The target is a GPW/gp25 family protein from Actinomycetes. The site considered here combines the face of a helix, an adjoining strand and nearby loops, and the binder is a 73-residue minibinder.

Target sequence: MDLASGAMLLRQSVWIILVTEPGERLMRPDFGCGLRRFLSAPNTPGTRAAIARAVEDALSVWEPRITLSAVDVSPGVDPTLAVITVSYTHVRDGSAADLRIAVPVGTARTTGV

Starting binder sequence: SRIEAFRKMREAALDFLEEVRRENGTNEVSEEELRRFQRRVLRELGSEFRSNGFSPARTAEILRIMVEVLAAQ

On the target, the helix presents Arg53, Glu56, Asp57, Ser60, Val61 and Trp62. A loop bearing Pro64 and Arg65 leads into the strand residues Ile66, Thr67 and Leu68, while other loops contribute Arg28, Asp30 and Val91. The starting binder meets this surface mainly with its first and third helices.

All structures and binding changes described here are computational predictions, unconfirmed by measurement. Each step makes one substitution in the incumbent, meaning the best design so far.

Step 1 introduces p.Leu70Arg in the binder's third helix, and predicted affinity decreases. Leu70 rests against target Pro64, a pairing of nonpolar surfaces. With arginine there is no reliable model of the complex, so a mismatch between its charge and the proline ring can only be inferred. Leucine stays.

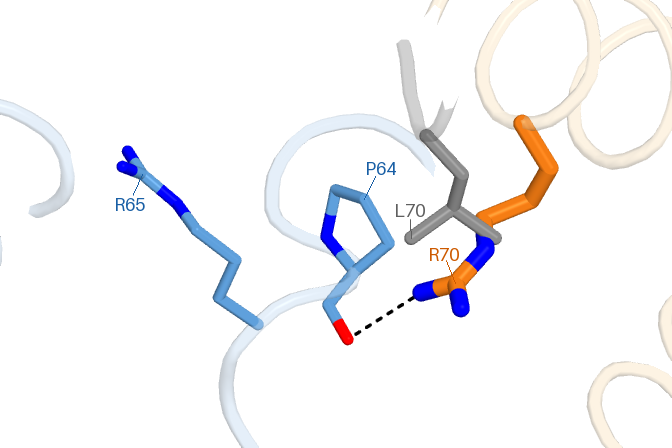
The p.Leu70Arg substitution beside target Pro64 and Arg65, with the old side chain gray, the new one orange and target residues blue. Each close-up shows one of several predicted models, with close polar atoms joined by dashes; the description keeps to bonds found in a majority of the models.

In step 2, p.Arg58Ile, also in the third helix, is predicted to be damaging. Arg58 only grazes target Val61, and the isoleucine variant cannot be placed on the target with confidence. So marginal a contact does not explain the loss. The incumbent keeps its arginine.

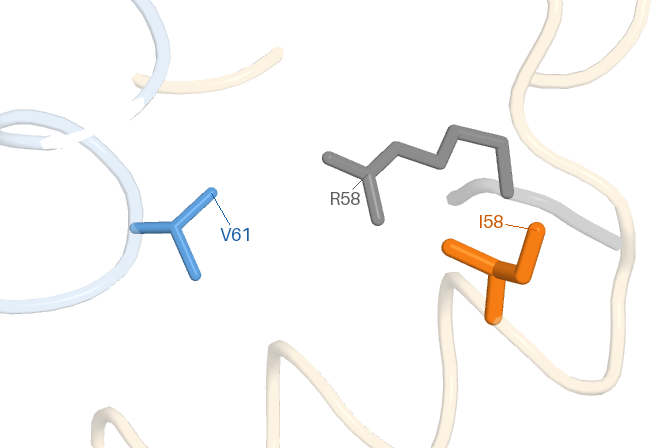
The p.Arg58Ile substitution beside target Val61.

Step 3 makes p.Ile62Leu, and predicted affinity decreases. From the third helix, Ile62 lies against target Val61, whereas the leucine variant has no dependable bound arrangement. The two side chains are isomers of similar hydrophobicity, which suggests that the position of the branch matters here. The substitution is dropped.

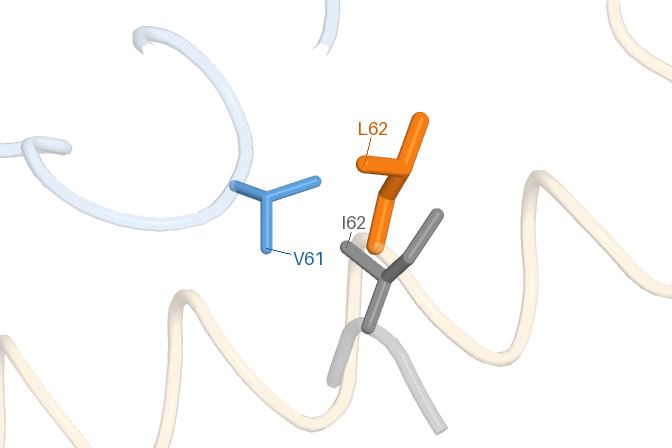
The p.Ile62Leu substitution beside target Val61.

The substitution in step 4, p.Val69Trp, is predicted to be damaging. Val69, in the third helix, sits against target Pro64. How the tryptophan variant would dock is uncertain, but its large indole ring may not fit a space that accommodates valine. Val69 remains.

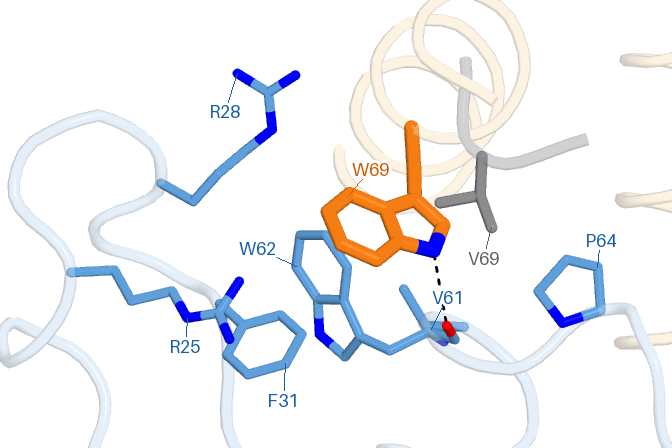
The p.Val69Trp substitution among target Arg25, Arg28, Phe31, Val61, Trp62 and Pro64.

With p.Ile62Thr in step 5, predicted affinity decreases. Threonine keeps the beta branch of isoleucine but is smaller and polar, offering less nonpolar surface to target Val61, and no trustworthy complex emerges. Taken with the leucine result, this suggests that the position depends on both shape and hydrophobic bulk. The starting design is still the incumbent.

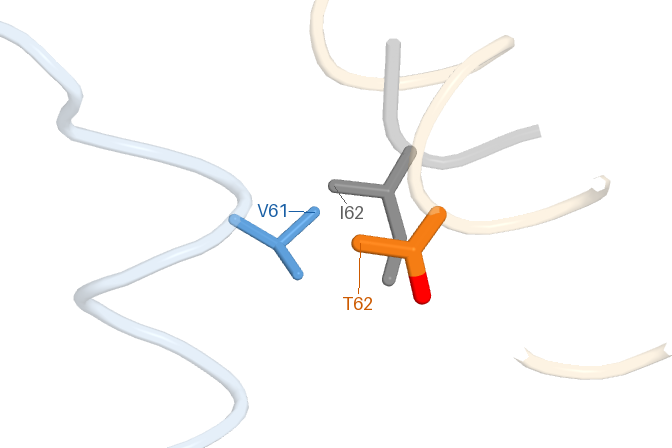
The p.Ile62Thr substitution beside target Val61.

Step 6 brings p.Phe6Tyr to the first helix, and predicted affinity increases greatly. Phe6 lies across Asp57, Ser60 and Val61 of the target helix. Tyrosine preserves that packing and adds a hydrogen bond to Asp57. The likely reason for the gain is that its hydroxyl gives the carboxylate a partner without sacrificing the aromatic ring. The Tyr6 design becomes the incumbent.

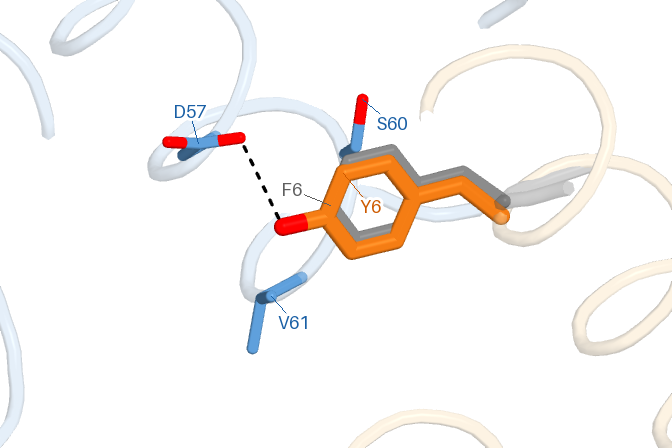
The p.Phe6Tyr substitution with target Asp57, Ser60 and Val61.

Step 7 repeats p.Leu70Arg on this new background, where it is predicted to be severely damaging. Arginine still touches target Pro64, as leucine does, but the neighboring contacts shift: binder Met66 loses Pro64, while binder Val69 gains target Trp62. The long, charged side chain appears to disturb the packing around the proline. Leu70 is retained.

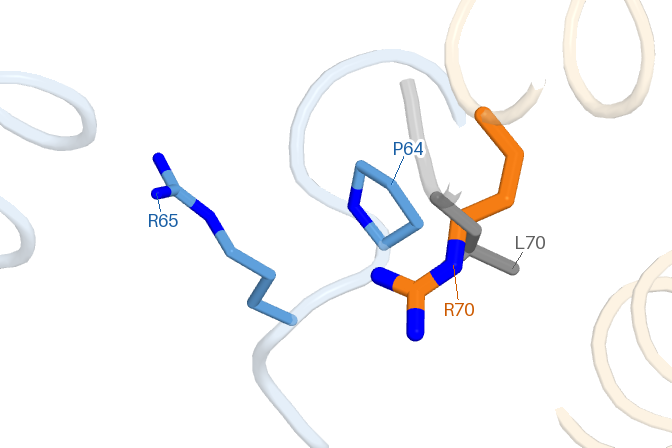
The p.Leu70Arg substitution with target Pro64 and Arg65.

In step 8, p.Ile65Gln sharply decreases predicted affinity. Ile65, in the third helix, nestles against target Val61 and Trp62. The glutamine variant yields no credible placement, plausibly because a polar amide is a poor cover for this hydrophobic patch. The incumbent is unchanged.

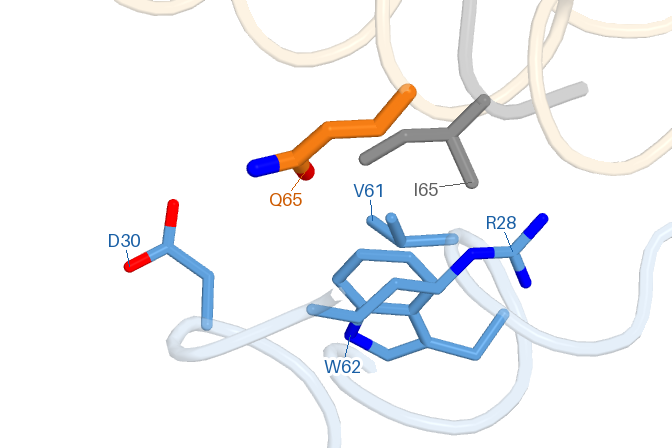
The p.Ile65Gln substitution among target Arg28, Asp30, Val61 and Trp62.

Step 9, p.Glu61His in the third helix, is predicted to be tolerated, with essentially no change in affinity. Binder Glu61 holds its negative charge near that of target Asp30, and histidine replaces this pairing with a hydrogen bond to Asp30. The exchange looks favorable, so the contacts do not explain the lack of benefit. The incumbent keeps Glu61.

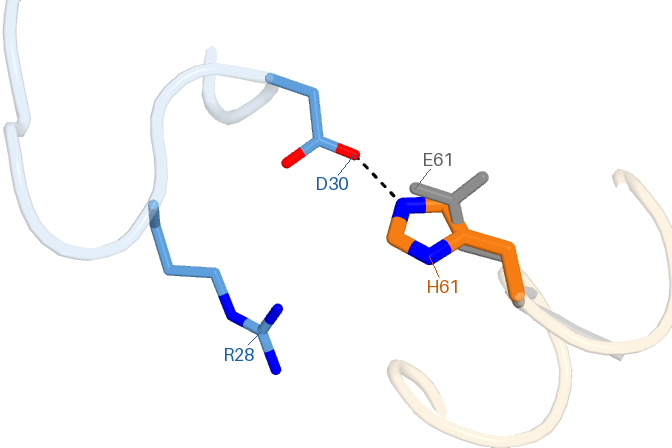
The p.Glu61His substitution beside target Arg28 and Asp30.

When step 10 makes p.Tyr6Leu, predicted affinity decreases steeply. Leucine has neither a hydroxyl for target Asp57 nor a flat ring to lay across Ser60 and Val61, and the variant's binding mode is unresolved. Both features probably contribute, although this substitution removes them together. Tyr6 stays.

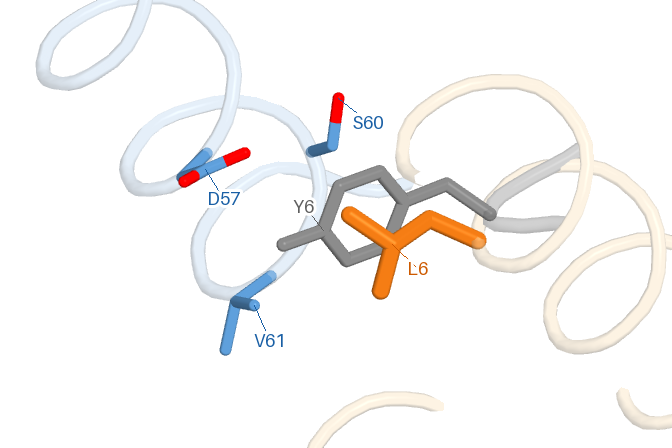
The p.Tyr6Leu substitution with target Asp57, Ser60 and Val61.

In step 11, p.Arg10Gln in the first helix is predicted to be advantageous. Arg10 leans on target Pro64 and Val91 and forms hydrogen bonds with Thr67 and the backbone of Ile66. Glutamine keeps those bonds and adds one to the backbone of Pro64, while binder Leu14 takes over the contact with Val91. The shorter side chain, whose amide can both donate and accept hydrogen bonds, seems better matched to this stretch of backbone. Gln10 joins Tyr6 in the incumbent.

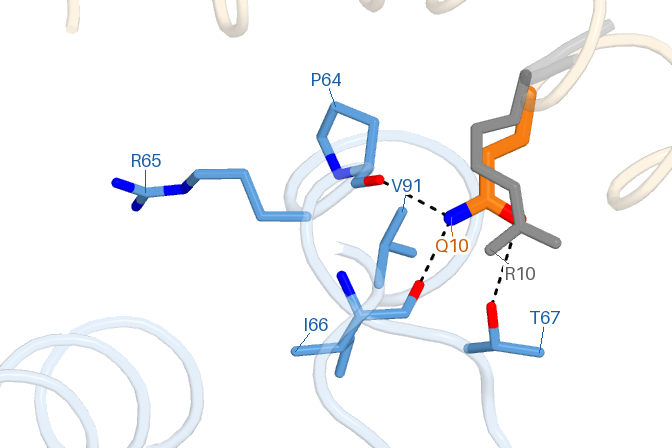
The p.Arg10Gln substitution among target Pro64, Arg65, Ile66, Thr67 and Val91.

Step 12 introduces p.Ile65Leu, which is predicted to be highly damaging. Isoleucine reaches both Val61 and Trp62 of the target, but leucine reaches only Trp62. Since glutamine also fares poorly, the position appears to need a nonpolar side chain shaped to span the pair. Ile65 remains.

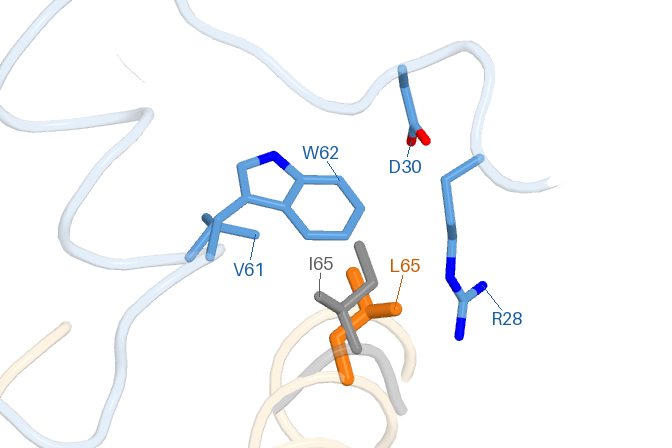
The p.Ile65Leu substitution among target Arg28, Asp30, Val61 and Trp62.

With p.Gln10Gly in step 13, predicted affinity decreases markedly. The hydrogen bonds to target Thr67 and to the backbone of Pro64 and Ile66 disappear, leaving only a glancing contact with Pro64. Their loss is the simplest explanation, though flexible glycine may also destabilize the first helix. Gln10 is kept.

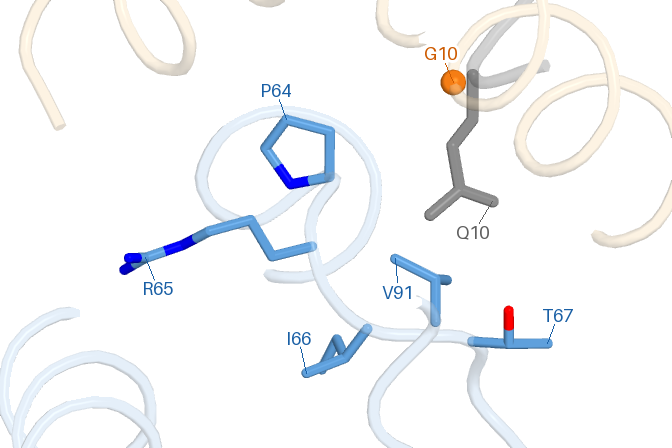
The p.Gln10Gly substitution among target Pro64, Arg65, Ile66, Thr67 and Val91.

Step 14 places p.Met66Gln in the third helix, and predicted affinity is about the same. Like methionine, glutamine lies against target Pro64, and it also forms a hydrogen bond with the backbone of target Ser60. That bond may merely repay the cost of stripping water from the amide. With no clear gain, Met66 stays.

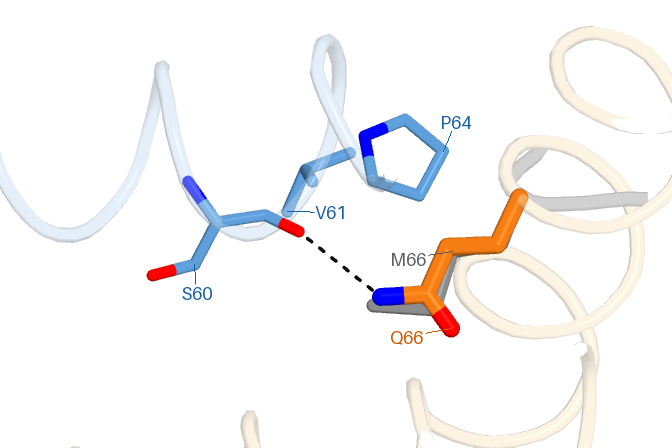
The p.Met66Gln substitution with target Ser60, Val61 and Pro64.

In step 15, p.Arg7Asn in the first helix is predicted to be strongly damaging. Arg7 makes a hydrogen bond to the backbone of target Leu68, whereas asparagine only brushes Thr67. A salt bridge between binder Arg2 and target Glu56 is lost as well. Asparagine is probably too short to reach the same backbone partner, and it is not adopted.

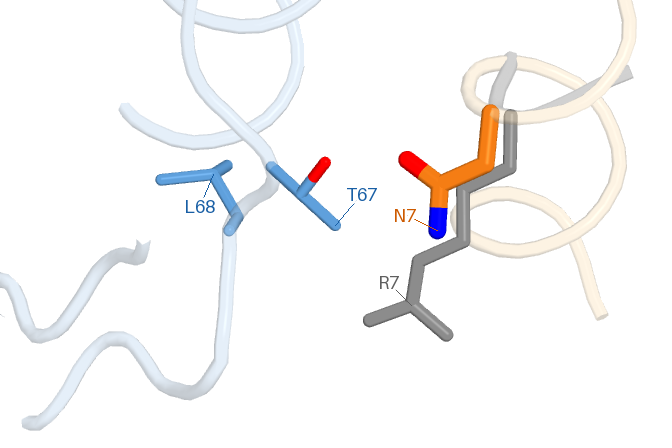
The p.Arg7Asn substitution beside target Thr67 and Leu68.

Step 16, p.Met66Asp, brings a large decrease in predicted affinity. Methionine covers target Pro64, but the aspartate variant gives no convincing complex. Because glutamine is tolerated, polarity alone is an unlikely cause. The negative charge, shorter reach or low helix propensity of aspartate may be responsible. The incumbent stands.

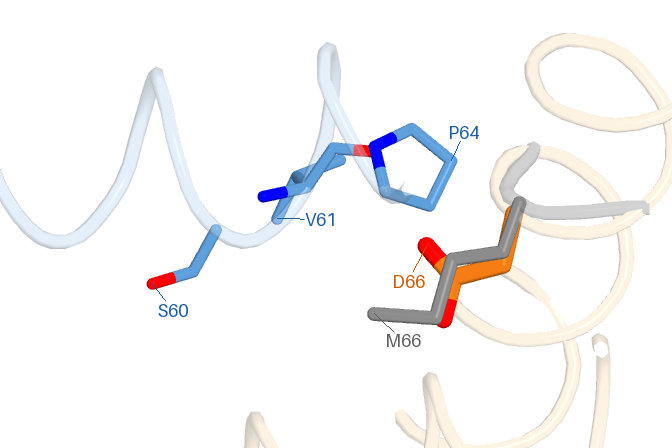
The p.Met66Asp variant laid onto the earlier design's pose, with target Ser60, Val61 and Pro64.

Step 17 revisits p.Ile65Gln, now alongside Gln10, and predicted affinity again decreases sharply. Where isoleucine spans target Val61 and Trp62, glutamine leaves the docking in doubt. The gain in the first helix apparently cannot offset the loss of this hydrophobic side chain, so Ile65 stays.

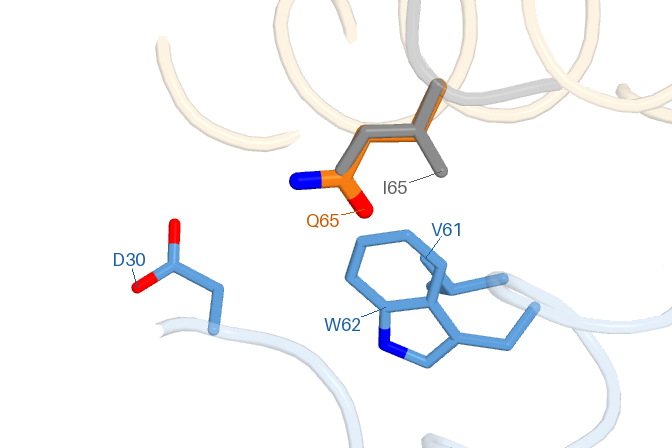
The p.Ile65Gln substitution with target Asp30, Val61 and Trp62.

In step 18, p.Arg7Tyr is predicted to be very damaging. Arginine bonds to the backbone of target Leu68, while the tyrosine variant has no reliable geometry from which to read contacts. Neither a small amide nor a large ring replaces Arg7, which suggests that its flexible reach, its charged donor group or both matter. Arginine is retained.

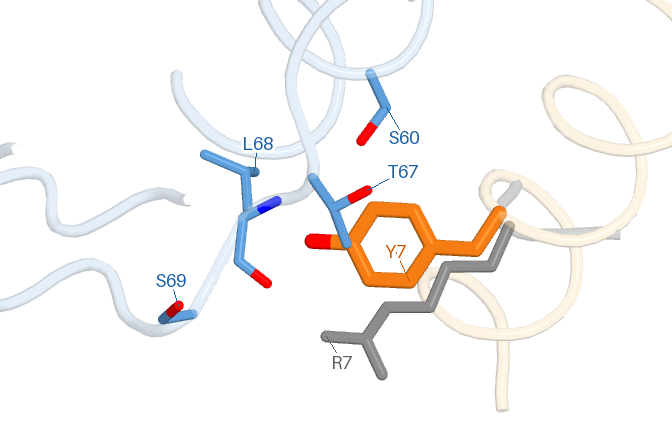
The p.Arg7Tyr variant laid onto the earlier design's pose, with target Ser60, Thr67, Leu68 and Ser69.

The best design overall carries p.Phe6Tyr and p.Arg10Gln. Its predicted affinity is far higher than that of the starting binder, and its interface is modelled with confidence.

Final binder sequence: SRIEAYRKMQEAALDFLEEVRRENGTNEVSEEELRRFQRRVLRELGSEFRSNGFSPARTAEILRIMVEVLAAQ

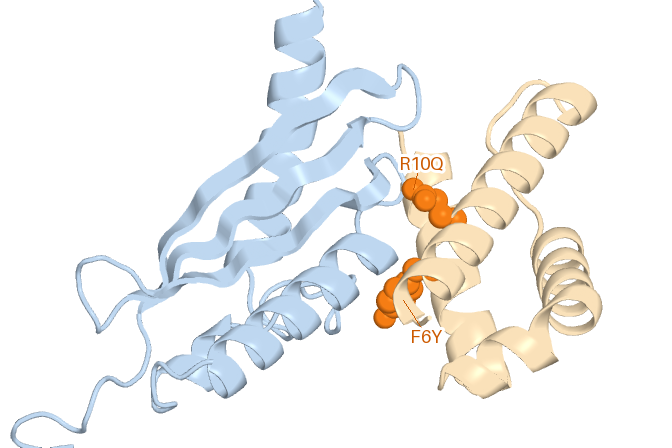
The whole final complex, with the target pale blue, the binder pale orange and the side chains that differ from the start as orange spheres.

Against this target, the predictions favor a first helix that supplies well-placed hydrogen bonds. Binder position 6 does best with tyrosine, whose ring covers the target helix while its hydroxyl can engage Asp57. Position 7 favors the long side chain of arginine, reaching the backbone of target Leu68. Position 10 favors a glutamine amide directed at target Thr67 and the backbone of Pro64 and Ile66.

From the third helix, the predictions favor closely fitted nonpolar contacts: isoleucine at 62 against target Val61, isoleucine at 65 across Val61 and Trp62, and valine at 69 and leucine at 70 against Pro64. There is some freedom at binder position 61, which accepts glutamate or histidine, and at 66, which accepts a long, neutral methionine or glutamine. Arginine is preferred to isoleucine at 58, for reasons that remain unclear.

The computed outcomes argue against leucine at binder position 6, asparagine or tyrosine at 7, and glycine at 10. They also disfavor aspartate at 66, tryptophan at 69 and arginine at 70, all of which bring charge or bulk near target Pro64. At 62 and 65 they disfavor the polar replacements tried, and even the seemingly conservative exchange of isoleucine for leucine.